The starting design is an antibody Fv modelled against a calponin-homology domain of fimbrin, the actin-bundling protein of Saccharomyces cerevisiae. It sits across a long loop of the target and reaches the helices on either side.

Target: DMSDSQILKWAQDQVTKGGKNSTIRSFKDQALSNAHFLLDVLNGIAPGYVDYDLVTPGNTEEERYANARLAISIARKLGALIWLVPEDINEVRARLIITFIASLMTLNK

Starting design: VH: QVQLQQSGPRLVRPSQTLSLTCAISGDSITSSDVKWSWIRQSPSRGLEWLGRTNYNGKWINDYAVSVKSRITVNPDTSRNQFTLQLNSVTPEDTALYYCARLVSSYTVNYFDYWGQGTLVTVSS VL: QSALTQPASVSGSPGQSITISCTGTSSDVLILGLVTWYQQHPDKAPKVLLYFVSSRASGVSSRFSGSKSGNTASLTISGLQAEDQADYHCSSRLEDGQLVFGGGTKLTVL

This is the structural model for those sequences.
């Protein structure tokens, strides 16, 4: 069993491994809403899988939704078992976001 | 300052392969967050994205559906350049060809540097 | 064929405002909202004006503005000047990653 802080540290390490610098303070951090952090985690896990050409700045609800949908799509392509919908990311449903990241941790290196 | 310098023949016969080169200075072809692209322009079709190559731990290629069966974009890290090969050309491939650098992230998304352009005529 | 439709030409007099449209050929072409506008003077490569629909690139005059409503993006040039005479191209991303350009619009300053 891993604590929320251990999961957060792992996620942050993936962001850094991919050459990105986004951060969150907790899984309740509203910065999660635009999915940039989650996309940066995915980029660290699987270089080249996040096409940043398709990433929006997240300034509108529609833009944030598109980014969240993209993050889920990439995670599924990598083989992760995904139990949430884009709105769960946009609304910062912390427990569901934690399960999303935990699913990513189970992917083969 | 990033500069893209194009070279290659300006006349190609039908059924042959069009081959163009784009040499990069002021940046590395392996730089992250950028994609090395080919775009052409003709009076009948305007600007048309053809494809790209980029490095992110591995080389990734993506091509326009309209030319996917005939196109290859190849990086050359030793010369810091990339090439366009377009096979089996017809007069419809006559166009002004550009190489260009795309920058993309959650704060920017556009072609910021373009080559000088090479007008390629496909004529029998 | 392009997934984005632009008028072939528009014209205006100095000081006027003009708008160039860029419409997707189906209802979901502009769904990502990743619209970029380029200005191209004769014998030159295109130069970015706007990206992400309405963000101005560095050094671009505030006379250039952009918007999107549904499946149509718009470039507006206020206070039209002679040097604005050029071709204008919109571009966007489709959900499958394909990059598309509109057919281009020739702006004539009368």
């Amino acid at each position: 069993d891993m604590s929320d802080s251990q999961i957060l540290k792992w996620a942050q390490d993936q962001v850094t491994k991919g050459g990105k610098n986004s951060t969150i303070r907790s899984f309740k951090d509203q910065a999660l809403s635009n999915a940039h952090f989650l996309l940066d985690v995915l980029n660290g896990i699987a270089p080249g899988y996040v096409d940043y050409d398709l990433v929006t700045p997240g300034n509108t609800e529609e833009e944030r939704y598109a980014n969240a949908r993209l993050a889920i799509s990439i995670a599924r392509k990598l083989g992760a078992l995904i139990w949430l919908v884009p709105e769960d990311i946009n609304e910062v449903r912390a427990r569901l976001i934690i399960t999303f990241i935990a699913s990513l941790m189970t992917l083969n290196k | 300052q990033v500069q893209l310098q194009q070279s290659g023949p300006r006349l190609v016969r039908p059924s042959q392969t069009l081959s163009l080169t784009c040499a990069i200075s002021g940046d590395s072809i392996t730089s992250s967050d950028v994609k090395w692209s080919w775009i052409r322009q003709s009076p009948s079709r305007g600007l048309e994205w053809l494809g790209r190559t980029n490095y992110n731990g591995k080389w990734i290629n993506d091509y326009a559906v309209s030319v996917k069966s005939r196109i290859t974009v190849n990086p050359d890290t030793s010369r810091n350049q990339f090439t366009l090969q377009l096979n089996s050309v017809t007069p419809e491939d006559t166009a002004l060809y550009y190489c260009a650098r795309l920058v993309s992230s959650y704060t920017v998304n556009y072609f910021d540097y373009w080559g000088q352009g090479t007008l390629v005529t496909v004529s029998s | 064929q392009s997934a984005l439709t632009q008028p072939a030409s528009v014209s205006g007099s100095p000081g006027q405002s003009i708008t160039i449209s860029c419409t997707g050929t189906s209802s979901d072409v502009l769904i990502l909202g990743l619209v970029t506008w380029y200005q191209q003077h004769p014998d030159k490569a295109p130069k970015v004006l706007l990206y992400f629909v309405s963000s101005r690139a560095s050094g671009v005059s505030s006379r250039f503005s952009g918007s999107k409503s549904g499946n149509t993006a718009s470039l507006t040039i206020s206070g039209l000047q002679a040097e604005d005479q050029a071709d204008y191209h919109c571009s966007s991303r489709l959900e499958d990653g394909q990059l598309v350009f509109g057919g281009g619009t020739k702006l004539t300053v009368l």

All structures and outcomes here are computed, and none has been confirmed by experiment. Binder residues carry the prefix H: or L: for the heavy or light chain, target residues carry none, and numbering is sequential along each chain.

On the loop, H:Lys35 forms salt bridges with Asp51 and Asp53, H:Arg52 pairs with Asp51, and L:Arg93 pairs with Asp53. H:Ser104 also hydrogen-bonds to Asp53, and H:Asn109 to its backbone. Further along, L:Leu34 rests on Leu54 and Thr56, and L:Phe52 on Pro57. Around the edges, H:Asp33 pairs with Lys20 and L:Glu95 with Arg69, while H:Tyr106 meets His36, H:Asn56 hydrogen-bonds to Asn43, and H:Ile60 covers Gly48. Each round is compared with the reference, the best design so far, beginning with this one.

In the first round, L:Arg93 to Thr is predicted to make the antibody bind far worse. The arginine lies along Asp53 and Leu54 and offsets the aspartate's charge, whereas the variant cannot be placed reliably on the target. A short, branched threonine probably supplies too little of that contact.

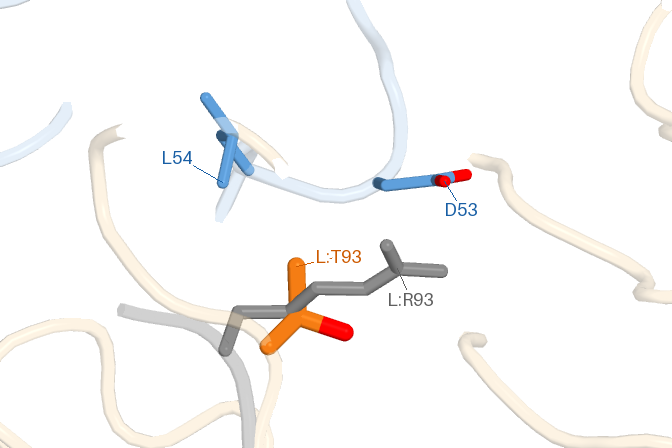
L:Arg93 to Thr is overlaid on the reference pose, with the old side chain gray, the new one orange, and target residues Asp53 and Leu54 blue. Only one of the repeated predictions is pictured each time, with dashes for its possible hydrogen bonds; only those that persist from model to model count as bonds in the text.

The H:Ser105 to Ile variant is expected to be a much weaker binder than the reference. Serine only grazes Tyr52, yet isoleucine leaves the arrangement of the complex uncertain. So faint a contact does not explain the loss, though the added bulk may disturb a heavy-chain loop whose neighbouring residues meet the target.

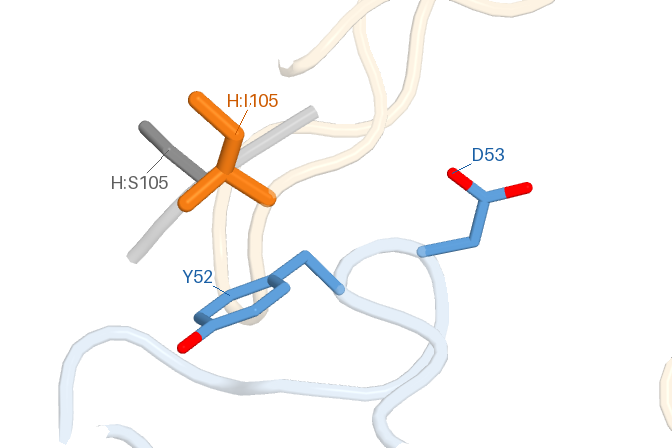
H:Ser105 to Ile is overlaid on the reference pose beside target Tyr52 and Asp53.

With H:Arg52 to Thr, modelled binding is severely impaired. Threonine has neither the length nor the charge to replace the salt bridge with Asp51, and no dependable pose emerges. Positive charge facing this acidic stretch appears to matter.

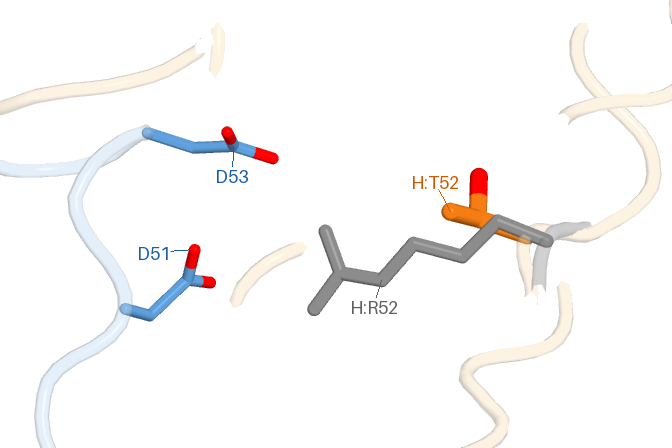
H:Arg52 to Thr is overlaid on the reference pose near target Asp51 and Asp53.

Changing L:Glu95 to Gln makes the antibody bind far worse in the prediction. Glutamate forms a salt bridge with Arg69, and the glutamine variant finds no convincing position. Because the two side chains are nearly the same shape, the missing charge is the likely cause.

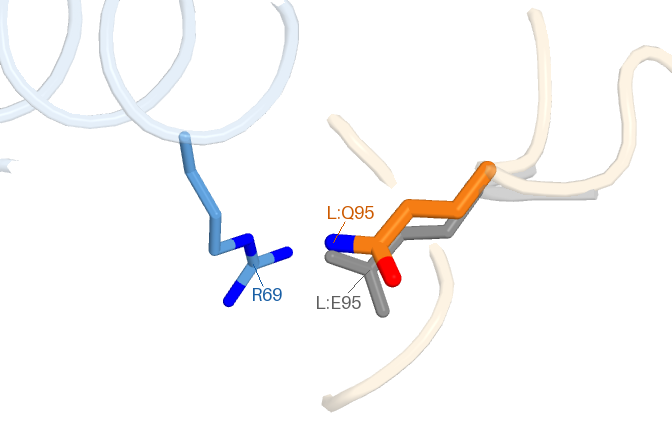
L:Glu95 to Gln is overlaid on the reference pose opposite target Arg69.

Against the reference, L:Leu34 to Pro is computed to give a much weaker binder. Leucine covers Leu54 and Thr56, while the proline variant has no trustworthy fit. Proline shortens the side chain, removes a backbone hydrogen-bond donor and constrains the loop, any of which could contribute. The starting design remains the reference.

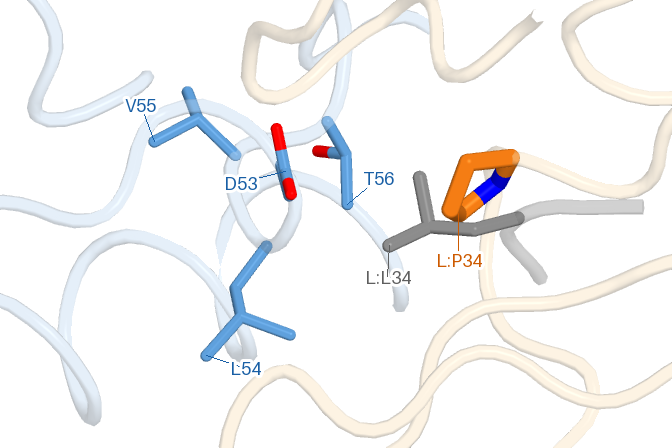
L:Leu34 to Pro is overlaid on the reference pose along target Asp53, Leu54, Val55 and Thr56.

Under L:Arg93 to Tyr, predicted binding is improved. Tyrosine gives up the salt bridge but still lies against Asp53 and Leu54. Taken with the threonine result, this suggests that the position can do without a charge if its side chain reaches the loop. The edit is carried into the new reference.

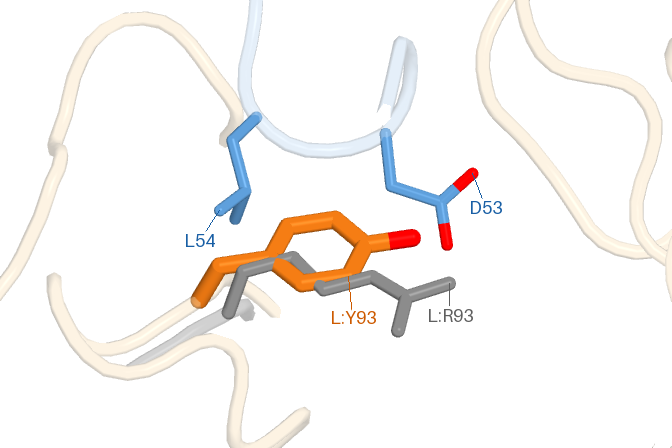
L:Arg93 to Tyr is shown with target Asp53 and Leu54.

Next, L:Tyr93 to Ala is predicted to weaken binding greatly. With the ring that met Asp53 and Leu54 cut back to a methyl group, the complex is no longer well defined. As with threonine, insufficient reach is a plausible reason, and tyrosine stays.

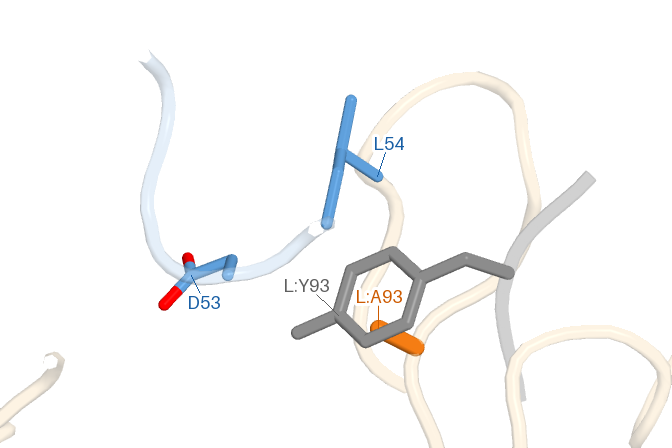
L:Tyr93 to Ala is shown beside target Asp53 and Leu54.

The L:Gly33 to Leu variant is modelled as a stronger binder than the reference. Glycine hardly reaches Pro57 and Glu63, whereas leucine settles against Thr56, Glu62 and Glu63. A salt bridge also appears between the framework residue L:Lys68 and Glu62. Leucine seems to fill space where the target's loop meets a helix, since even polar residues offer carbon surfaces for packing. This variant becomes the reference.

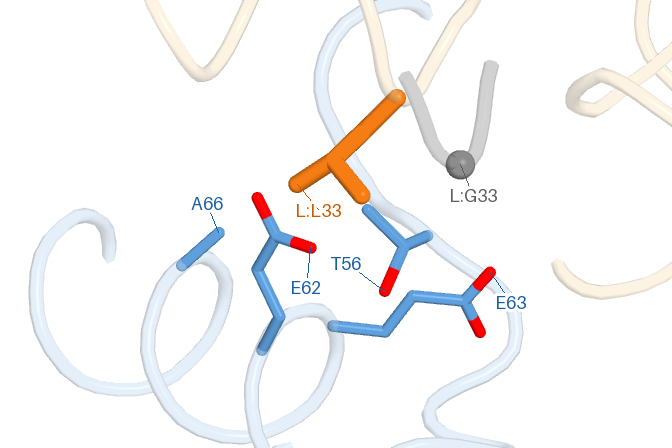
L:Gly33 to Leu is shown with target Thr56, Glu62, Glu63 and Ala66.

With L:Leu33 to Tyr, computed binding is impaired. The ring keeps contact with Thr56 and Glu62 but exchanges Glu63 for Ala66. The site apparently suits a compact aliphatic group better than a long aromatic one, and leucine is retained.

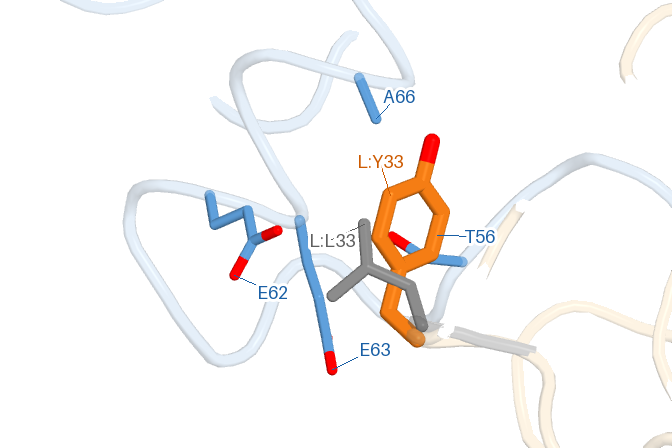
L:Leu33 to Tyr is shown among target Thr56, Glu62, Glu63 and Ala66.

L:Val35 to Leu is expected to make little difference to binding. Neither side chain stays in contact with the target, which may be why this conservative exchange is tolerated. The reference keeps valine.

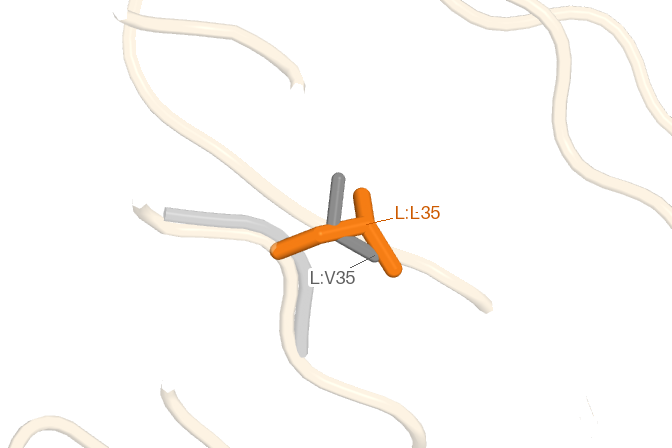
L:Val35 to Leu is shown with no target residue near enough to draw.

Relative to the reference, the L:Gly97 to Tyr variant is the weaker predicted binder. Glycine skims Asp51 and Leu54, and tyrosine presses on both, so contact alone does not account for the result. The ring may crowd the charged groups around Asp51, or the binder's loop may need glycine's flexibility. The edit is dropped.

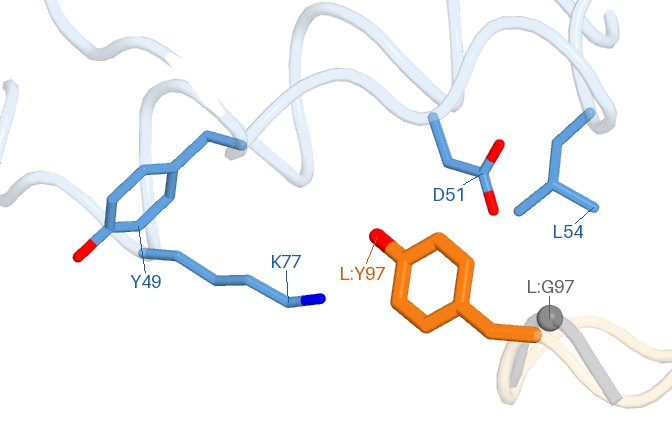
L:Gly97 to Tyr is shown with target Tyr49, Asp51, Leu54 and Lys77.

Modelled binding under L:Phe52 to Thr is impaired. Threonine still touches Pro57, but H:Tyr106 loses both its hydrogen bond to the His36 backbone and its contact with Val55. Aromatic rings stack well on proline, and this one may also help to position the heavy-chain loop. Phenylalanine stays.

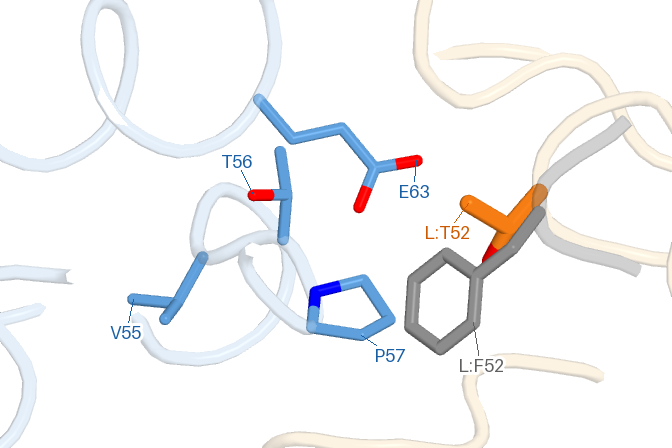
L:Phe52 to Thr is shown near target Val55, Thr56, Pro57 and Glu63.

H:Leu102 to Lys makes the antibody bind better in the prediction. Leucine merely brushes Asp53, while lysine forms a salt bridge with it, and L:Tyr93 gains a hydrogen bond to the same residue. Lysine plausibly restores the charge pairing that left with L:Arg93, while the tyrosine continues to cover the loop. The edit joins the reference.

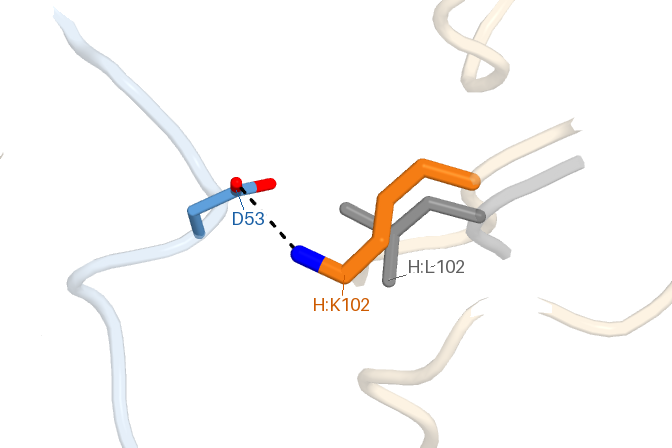
H:Leu102 to Lys is shown facing target Asp53.

The H:Asn56 to His variant is computed to bind about as well as the reference. Histidine keeps the hydrogen bond to Asn43 and adds packing against Gly18, Asn43 and Pro47. Extra surface at this rim seems to be worth little, and asparagine remains.

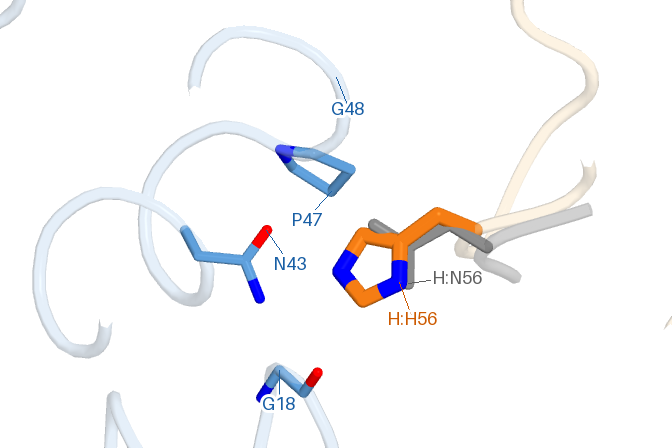
H:Asn56 to His is shown with target Gly18, Asn43, Pro47 and Gly48.

With L:Tyr93 to Asn, predicted binding is essentially preserved. Asparagine loses the hydrogen bond and only just reaches Asp53 and Leu54. Meanwhile, H:Lys102 closes against Asp53, H:Asn56 meets Pro47 and Gly48, and H:Asp62 no longer sits near the like charge of Asp51. These shifts may offset the loss. Threonine and alanine were tried before H:Lys102 was present, so the tolerance could reflect either that lysine or asparagine itself. The reference keeps tyrosine.

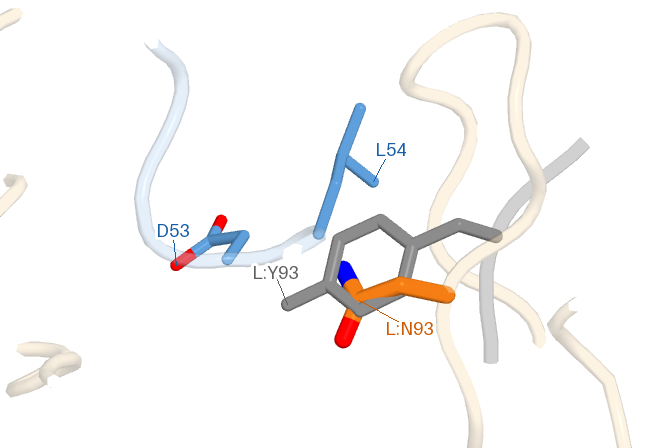
L:Tyr93 to Asn is shown next to target Asp53 and Leu54.

L:Leu34 to Gln is predicted to make the antibody bind worse. Glutamine trades leucine's nonpolar contact with Leu54 for hydrogen bonds to the backbone of Asp53 and Val55. Such bonds must repay the cost of displacing water, and here they probably fall short. Like the proline result, this points to a preference for leucine's packing, and the edit is not kept.

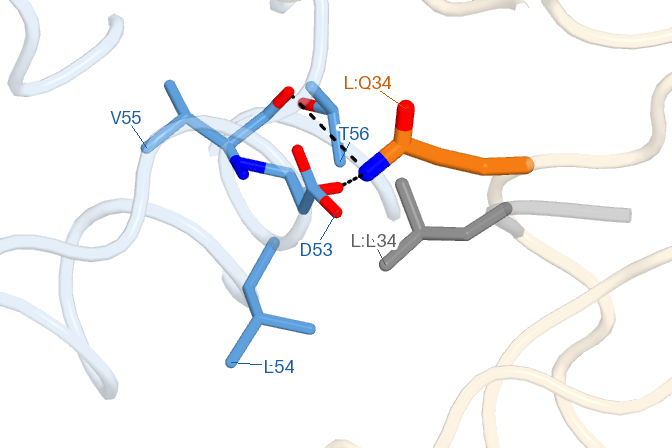
L:Leu34 to Gln is shown along target Asp53, Leu54, Val55 and Thr56.

The best design overall combines L:Arg93 to Tyr, L:Gly33 to Leu and H:Leu102 to Lys. Its interface is modelled with confidence, and it is predicted to bind far better than the starting design.

Final design: VH: QVQLQQSGPRLVRPSQTLSLTCAISGDSITSSDVKWSWIRQSPSRGLEWLGRTNYNGKWINDYAVSVKSRITVNPDTSRNQFTLQLNSVTPEDTALYYCARKVSSYTVNYFDYWGQGTLVTVSS VL: QSALTQPASVSGSPGQSITISCTGTSSDVLILLLVTWYQQHPDKAPKVLLYFVSSRASGVSSRFSGSKSGNTASLTISGLQAEDQADYHCSSYLEDGQLVFGGGTKLTVL

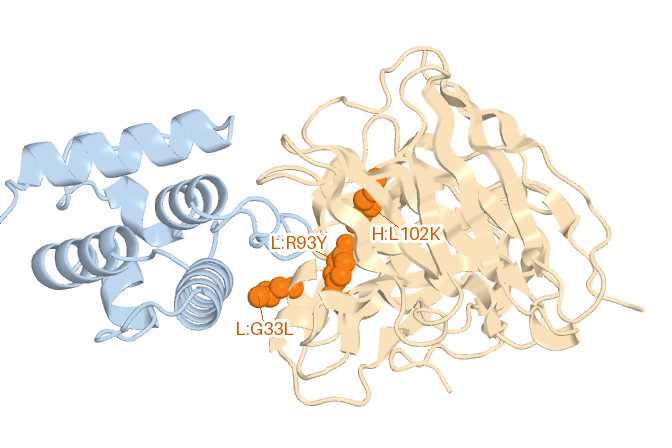
The whole final complex is shown with the target pale blue, the binder pale orange, and the side chains that differ from the start as orange spheres.

Against this target, the predictions favor positive charges and hydrogen-bond donors around Asp51 and especially Asp53, supplied by H:Lys35, H:Lys102, H:Ser104, H:Asn109 and L:Tyr93. Asparagine can stand in for that tyrosine, at least with H:Lys102 present. H:Arg52 matters in the starting design, although its salt bridge is not among the final contacts. From Leu54 to the following helix, the preference is for nonpolar cover from L:Leu34, L:Leu33 and the ring of L:Phe52, with a negative charge at L:Glu95 to meet Arg69.

The predictions disfavor threonine or alanine at L:93, proline or glutamine at L:34, and threonine at either H:52 or L:52. They also count against added bulk in the form of isoleucine at H:105 or tyrosine at L:33 or L:97. More contact is not enough by itself, and the favored side chains are those whose size and charge match the patch of target they face.